Single-residue changes in a minibinder against a DUF2490 domain-containing protein

The target was a DUF2490 domain-containing protein from Bacteroidota.

Target sequence: MKRFIRRFYLVYLVVGTYGIGTAQVNDAELWTGAGISKKITKKLSLHFEEQVRMNDNITSVKNFFSELGTAYRLNKYFKVSGYYRFKNIQRLDGTYRVENRFHGDIRVRYKAKPIIVLYRARIQVEYGQRNKGPRVDYYDRNKLTVKLDLDKMFRPFFSSEVYLDIKGKQFDKVRYTLGCDLELSKRHEAAFFYRIQRQFNVKNPTYSYIVGLGYAYKLKGRLIKKKPSESEQ

Starting binder sequence: NKKKKKKKKKKFIYLAFLFIAMNFRVVDKYVDVLELEEKGDGGDDDDKEAAEESLRDDIREFRRIFLELFRVSNELDDDDD

The predicted pose of the binder on its target:
């Protein structure tokens, strides 16, 4: 316990000090996406999303991807999920290379009105072709989110996420997000967020400043709906 | 009663912190084992075996914490219904 706390603390100290005293590359990004979902059962759902991410001060396509996944709600406190992402990354000459991602999540939720705390542990594998040949990247991602449930259309949230590069044996990235989820109707959801992403352990770290817009549509699921109190015991 | 439910909620929060902490500890120790394997042709086999045993112990504790957290979550879910 003490050893990992010391490494974690040192990473945050180094990032804070290094970011103040060194040259940095700043980039403005726009992330937009739309998705659909369908409930197969009360606890099981399928998800599909398309996303486009722009960089270079919102002048160029950085990448775009399609993502397919499934989620299973174990109870009010636990959800597990698995995803596949087919990602197209634009090169400087305008051609595209492909990366394939698989990731699995465990999500823990705790509500203390009006605050919802969400924790997500993700293991992620990315397969791609680089200039130096094939490459596989492994990440352990940990995200903590605080969200306000005000029984209204909008739900503000803040999150922090750290990336541990397993093969590189170091923390190499952090994300901070401030945003709002919007329940426009029972079937239509939107989200807006502002995100800062910072690299660590590089000489000239890239700071990404991201505005994000998201939309999700819920398809009709299976219509076997039983009231839990009437059908279960 | 309300006191039993509050005690379970405190236990859930405590176990959630332990789960997060053990995730980082297991990954950190896994990295240690990988570092010893990279040096393994010239390294000490007793050091590698000790590190691997320590990792297995932490994985066992991590699993125990996860299972207990999940068990408490089911009890809380039943109480909420």
């Amino acid at each position: 316990m003490k050893r990992f706390i010391r490494r974690f603390y040192l990473v945050y100290l180094v990032v804070g000090t290094y970011g103040i005293g060194t040259a940095q590359v700043n980039d403005a990004e726009l992330w937009t996406g739309a998705g659909i979902s369908k409930k197969i059962t009360k606890k099981l759902s399928l998800h599909f999303e398309e996303q486009v991410r722009m960089n270079d001060n919102i002048t160029s396509v950085k990448n775009f991807f399609s993502e397919l996944g499934t989620a299973y709600r174990l109870n009010k406190y636990f959800k597990v999920s698995g995803y596949y992402r087919f990602k197209n990354i634009q090169r400087l000459d305008g051609t595209y290379r492909v990366e394939n991602r698989f990731h699995g999540d465990i999500r823990v939720r705790y509500k203390a009105k009006p605050i919802i705390v969400l924790y997500r542990a993700r293991i992620q594998v990315e397969y791609g072709q680089r200039n130096k040949g094939p490459r596989v990247d492994y990440y352990d991602r940990n995200k903590l989110t605080v969200k306000l449930d005000l029984d209204k259309m909008f739900r503000p949230f803040f999150s922090s996420e750290v990336y541990l590069d397993i093969k590189g044996k170091q923390f190499d990235k952090v994300r901070y997000t401030l945003g709002c989820d919007l329940e426009l109707s029972k079937r239509h959801e939107a989200a807006f967020f502002y995100r800062i992403q910072r690299q660590f352990n590089v000489k000239n770290p890239t700071y990404s400043y991201i505005v994000g817009l998201g939309y999700a549509y819920k398809l009709k699921g299976r219509l076997i709906k039983k009231k839990p109190s009437e059908s279960e015991q | 009663n309300k006191k039993k439910k509050k005690k379970k909620k405190k236990k859930f929060i405590y176990l959630a912190f332990l789960f997060i902490a053990m995730n980082f500890r297991v990954v950190d120790k896994y990295v240690d084992v990988l570092e010893l394997e990279e040096k393994g042709d010239g390294g000490d086999d007793d050091d590698k075996e000790a590190a691997e045993e320590s990792l297995r112990d932490d994985i066992r504790e991590f699993r125990r914490i996860f299972l207990e957290l999940f068990r408490v979550s089911n009890e809380l879910d039943d109480d909420d219904d």

All structures and outcomes described here were computed, and none rests on a binding measurement.

Design 1. The change p.Lys9Val replaced a lysine in the binder's first helix that only grazed target Tyr110. In silico, the design was level with the parent sequence, here the starting binder, and the change was not kept. Val9 packed against Tyr110, but binder Ile13 lost its contact with that ring, so one nonpolar contact may simply have replaced another.

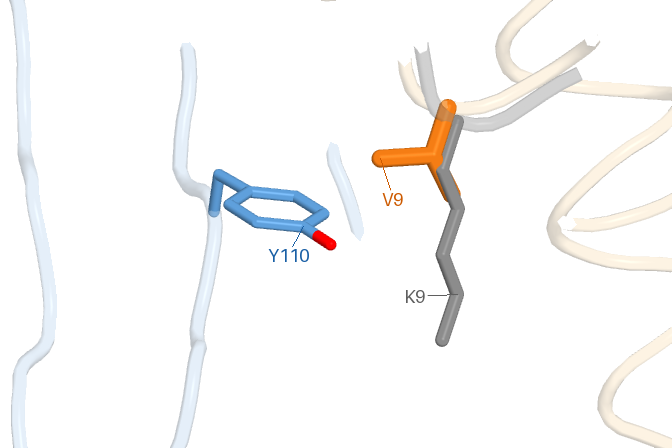
Binder change p.Lys9Val beside target Tyr110, with the old side chain in gray, the new one in orange and target residues in blue. Only one of the repeated predictions is pictured each time, with dashes for its possible hydrogen bonds; the text goes by what most predictions agree on, which may be fewer bonds.

Design 2. Binder Ala21, also in the first helix, rested against target Phe4 before the change p.Ala21Val. Neither a gain nor a loss was predicted, and alanine was retained. Despite its greater size, valine hardly reached Phe4, and binder Asp32 lost its salt bridge to target Arg7. These contacts near the target's N-terminus appeared to contribute little.

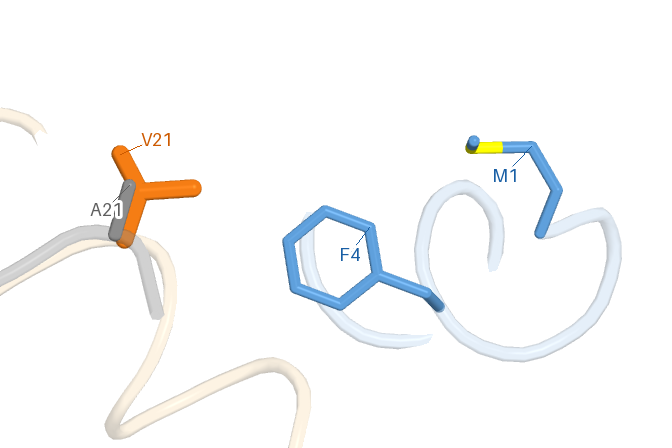
Binder change p.Ala21Val with target Met1 and Phe4.

Design 3. One helical turn further along, p.Arg25Ser shortened a binder side chain that also lay against target Phe4. The design performed comparably to the parent sequence in silico and was set aside. Ser25 made no lasting contact with the target, which again suggested that packing on Phe4 was dispensable.

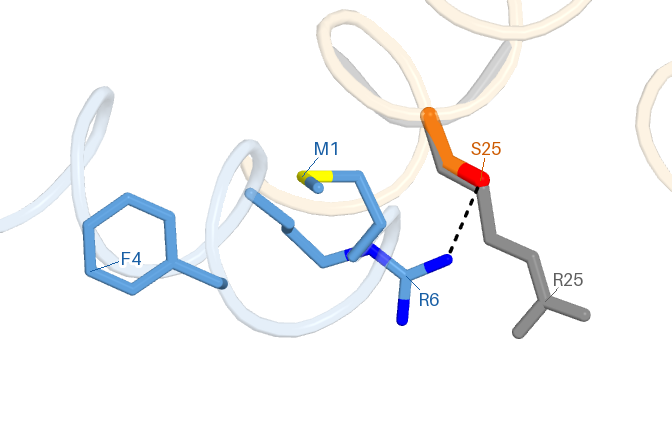
Binder change p.Arg25Ser with target Met1, Phe4 and Arg6.

Design 4. In the binder's second helix, p.Phe66Tyr added a hydroxyl group to a ring that packed against target Phe78 and Ile106. The result was a predicted loss, and Phe66 stayed. The complex could not be modelled with confidence, leaving the tyrosine's contacts unknown. A hydroxyl is costly to bury without a hydrogen-bond partner, and these nonpolar neighbors may have offered none.

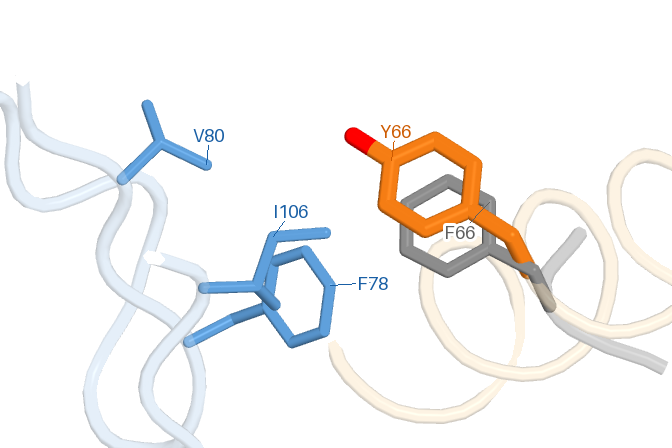
Binder change p.Phe66Tyr with target Phe78, Val80 and Ile106.

Design 5. The change p.Phe70Asn put a small amide in the second helix, where the binder's phenylalanine had touched target Leu74 and Phe78. This design underperformed the parent sequence in silico and was dropped. No reliable binding arrangement emerged. Asparagine was probably too polar for this hydrophobic patch, and its low helix propensity may have added to the cost.

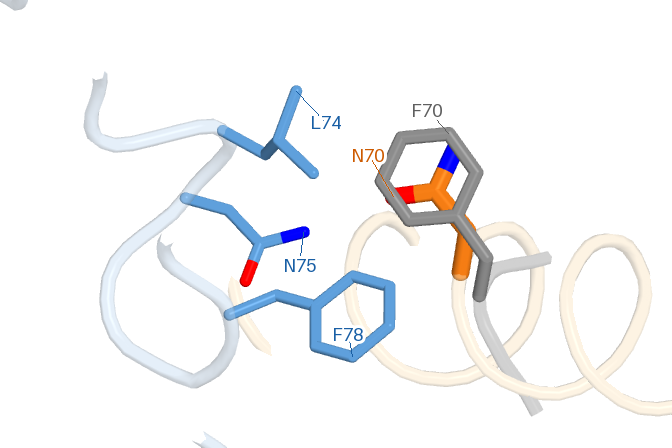
Binder change p.Phe70Asn with target Leu74, Asn75 and Phe78.

Design 6. Near the end of the second helix, binder Asp80 lay against target Lys76 and hydrogen-bonded to Tyr77, both in a loop. The change p.Asp80Phe produced a predicted loss and was not adopted. The binder's placement became uncertain. Phenylalanine could neither form the side-chain hydrogen bond nor complement the lysine's positive charge, which plausibly accounted for the result.

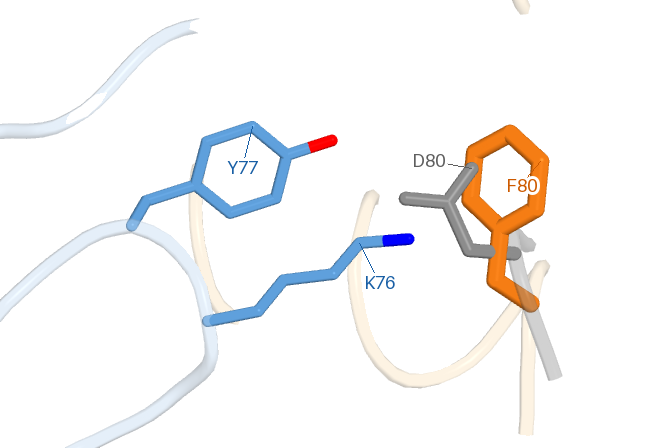
Binder change p.Asp80Phe with target Lys76 and Tyr77.

Design 7. With p.Tyr30Pro, proline replaced a tyrosine in the binder's first helix that packed on Ile166 in a target loop. The design underperformed in silico, so the parent sequence stood. It yielded no dependable model of the complex. Proline lacks the backbone amide hydrogen that a helix relies on, so distortion of the helix was a likely cause, although removal of the ring from Ile166 could also have mattered.

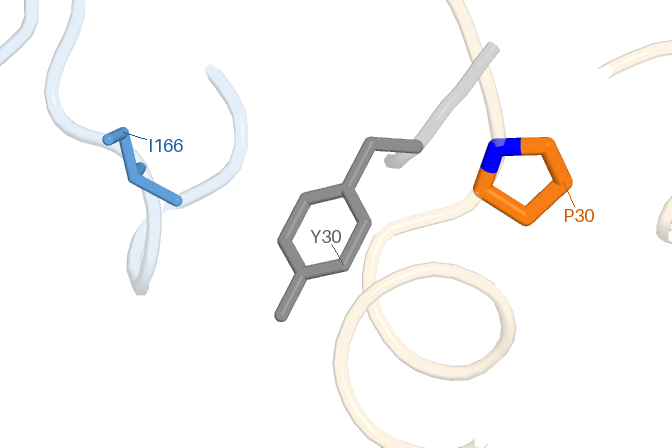
Binder change p.Tyr30Pro, laid onto the pose of the parent sequence, with target Ile166.

Design 8. The change p.Phe12Trp enlarged a ring in the binder's first helix that sat among target Tyr77, Val108 and Tyr110. A loss was predicted, and the change was discarded. The tryptophan's contacts could not be established because the predicted complex was unreliable. Its larger ring system may not have fitted the space between these target side chains.

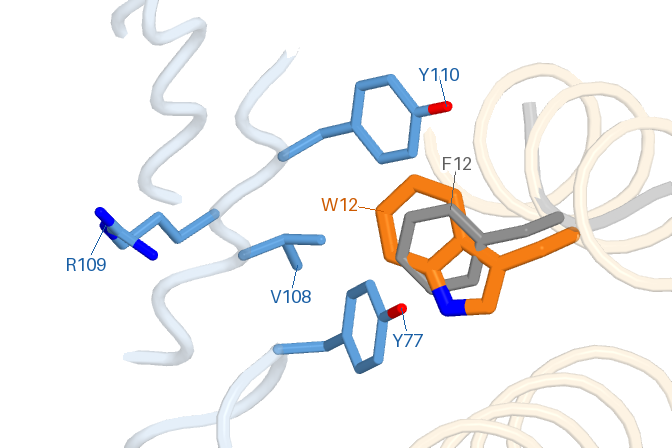
Binder change p.Phe12Trp with target Tyr77, Val108, Arg109 and Tyr110.

Design 9. At the same position, p.Phe12Leu placed a smaller, aliphatic side chain where the binder's ring had met target Tyr77, Val108 and Tyr110. The predicted loss was large, and Phe12 was retained. Again the binder could not be placed with confidence. Together with the tryptophan result, this suggested that hydrophobicity alone was insufficient, and that the site favored a flat aromatic ring of phenylalanine's size.

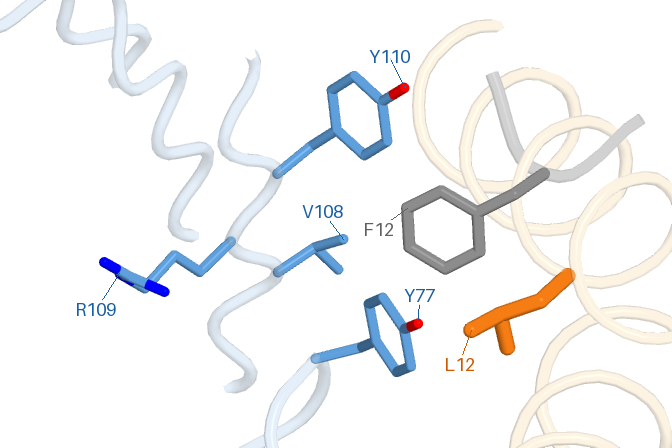
Binder change p.Phe12Leu with target Tyr77, Val108, Arg109 and Tyr110.

Design 10. Binder Ser73, in the second helix, hydrogen-bonded to target Asn75 and fitted against Tyr77 and Phe78. The design carrying p.Ser73Tyr underperformed the parent sequence by a wide margin in silico and went no further. No trustworthy pose was obtained. Serine probably suited a spot where the helix approached the target closely, whereas tyrosine would have crowded the neighboring rings and carried its hydroxyl away from Asn75.

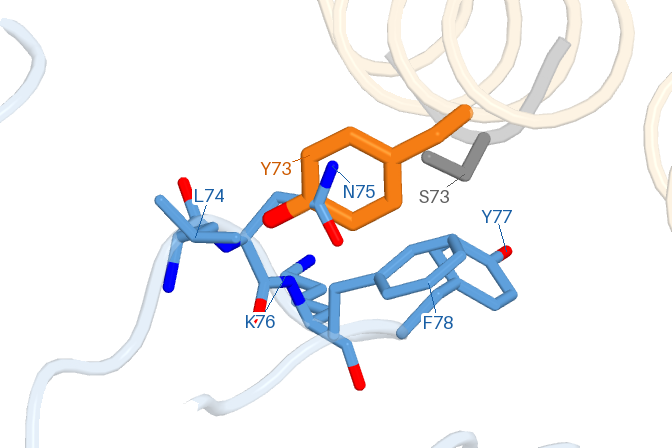
Binder change p.Ser73Tyr, laid onto the pose of the parent sequence, with target Leu74, Asn75, Lys76, Tyr77 and Phe78.

Design 11. The change p.Ile20Asp introduced a charge in the first helix, where the binder's isoleucine packed on target Tyr119. The predicted outcome was essentially unchanged, and Ile20 was kept. Asp20 touched target Phe8, Tyr9 and Tyr119 and hydrogen-bonded to the tyrosines. Binder Phe17 gained packing and a backbone hydrogen bond with Tyr9, and binder Asn23 gained a hydrogen bond to target Asp140. However, binder Tyr30 lost contact with target Ile166, and binder Asp28 and Asp32 lost their salt bridges to target Arg7. The new interactions may have roughly offset those given up.

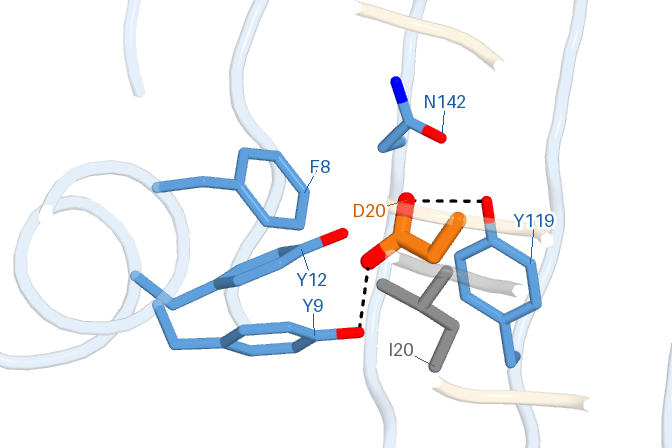
Binder change p.Ile20Asp with target Phe8, Tyr9, Tyr12, Tyr119 and Asn142.

Design 12. In p.Phe70Val, a compact, branched side chain replaced the binder ring that touched target Leu74 and Phe78. This design outperformed the parent sequence in silico and became the new parent. Val70 packed on Phe78 but not Leu74, and binder Phe19 gained contact with target Ile106. Salt bridges from binder Asp32 to target Arg7 and from binder Glu38 to target Lys169 were lost. Given the earlier loss with asparagine, the position appeared to need nonpolar character but not a large ring. The smaller side chain may have let the helices settle more closely on the target.

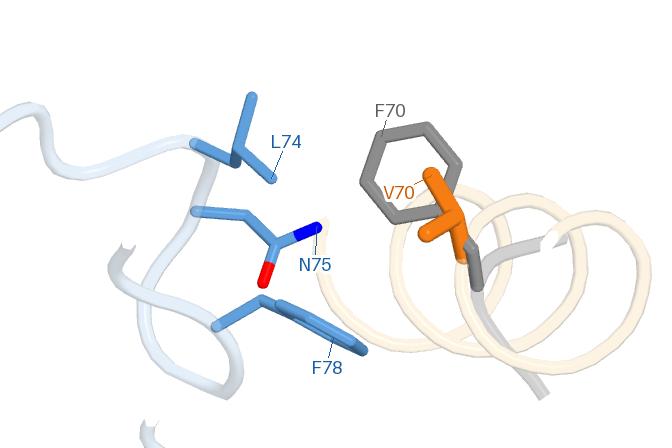
Binder change p.Phe70Val with target Leu74, Asn75 and Phe78.

Design 13. The change p.Asp81Asn neutralized the side chain of the binder's C-terminal residue, which had no persistent target contact in the new parent sequence. No appreciable difference was predicted, and the change was not carried forward. Asn81 likewise stayed clear of the target, consistent with a loose chain end of little importance. A salt bridge appeared between binder Asp32 and target Arg3, with no evident link to the change.

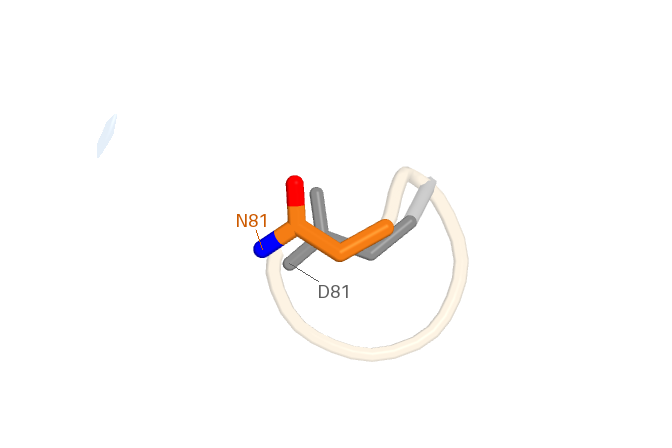
Binder change p.Asp81Asn, with no target residue near enough to be drawn.

Design 14. Binder Asn23, in the first helix, hydrogen-bonded to Asp140 and Asn142 on a target strand. The change p.Asn23Arg gave a large predicted gain, and this design became the parent sequence. Arg23 kept a hydrogen bond to Asn142, formed a salt bridge with Asp140 and packed against target Ala121. Binder Val27 and Asp77 lost their packing on target Leu164 and Tyr77, respectively. The longer side chain probably helped by covering Ala121 while still reaching a polar partner, and arginine also suits a helix better than asparagine does.

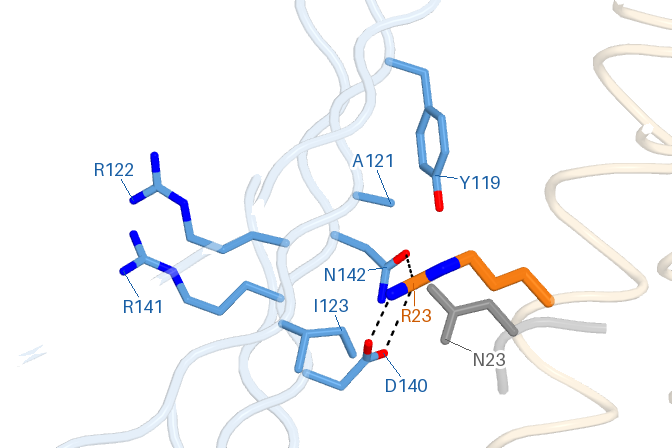
Binder change p.Asn23Arg with nearby target residues, including Ala121, Asp140 and Asn142.

Design 15. The change p.Arg23Glu reversed the charge of the binder residue that touched target Ala121, paired with Asp140 and hydrogen-bonded to Asn142. In silico, the design was on a par with the parent sequence, which kept Arg23. Glu23 preserved the Ala121 packing and the Asn142 hydrogen bond, despite lying near the like-charged Asp140. Elsewhere, binder Phe24 gained contact with target Leu13, binder Asp32 paired with target Arg7, and binder Asp77 again packed on target Tyr77. These additions may have compensated for some repulsion, but the result suggested that side-chain length and hydrogen bonding mattered more at position 23 than the salt bridge.

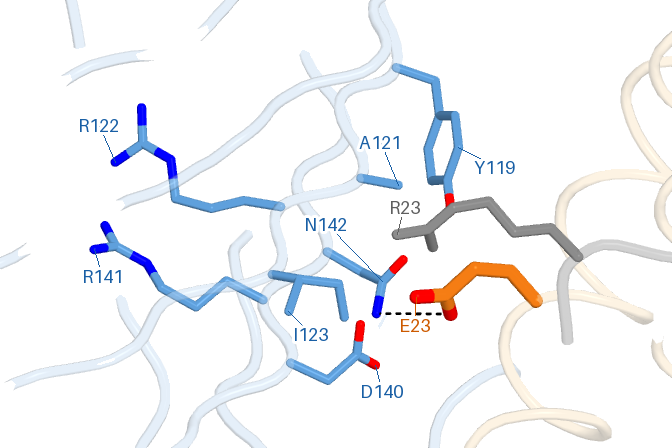
Binder change p.Arg23Glu with nearby target residues, including Ala121, Asp140 and Asn142.

The best design overall was design 14, which carried p.Phe70Val and p.Asn23Arg. It far outperformed the starting binder in silico, and its interface was predicted with confidence.

Final binder sequence: NKKKKKKKKKKFIYLAFLFIAMRFRVVDKYVDVLELEEKGDGGDDDDKEAAEESLRDDIREFRRIFLELVRVSNELDDDDD

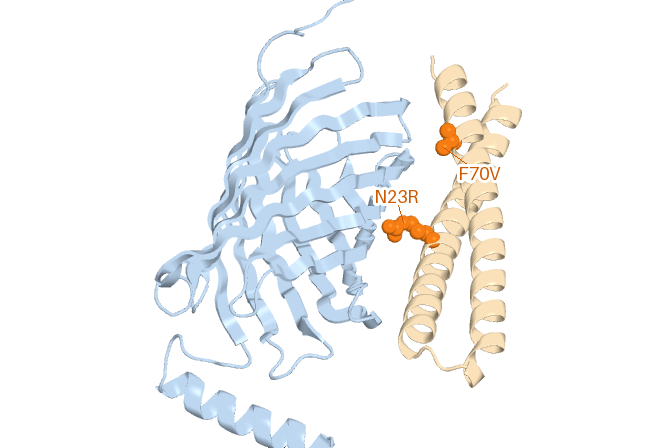
The final complex, with the target in pale blue, the binder in pale orange and the side chains altered by p.Asn23Arg and p.Phe70Val as orange spheres.

The predictions favored a binder that fitted closely around target Tyr77 and Phe78. This meant phenylalanine at binder position 12, against Tyr77, Val108 and Tyr110, and nonpolar side chains facing Phe78, with phenylalanine at 66 and the smaller valine at 70. At the polar edge of this patch, they favored a small hydrogen-bonding serine at 73 beside target Asn75 and an aspartate at 80 beside Lys76 and Tyr77. Further along the first helix, they favored a long polar side chain of either charge at 23, reaching target Ala121 and Asn142, and tyrosine over proline at 30, against Ile166.

The changes tried at binder positions 9, 20, 21, 25 and 81 made little predicted difference, and contacts with the target's N-terminal residues appeared expendable. The predictions argued against tryptophan or leucine at 12, added polarity at 66 or 70, bulky aromatic residues at 73 or 80, and proline within the first helix.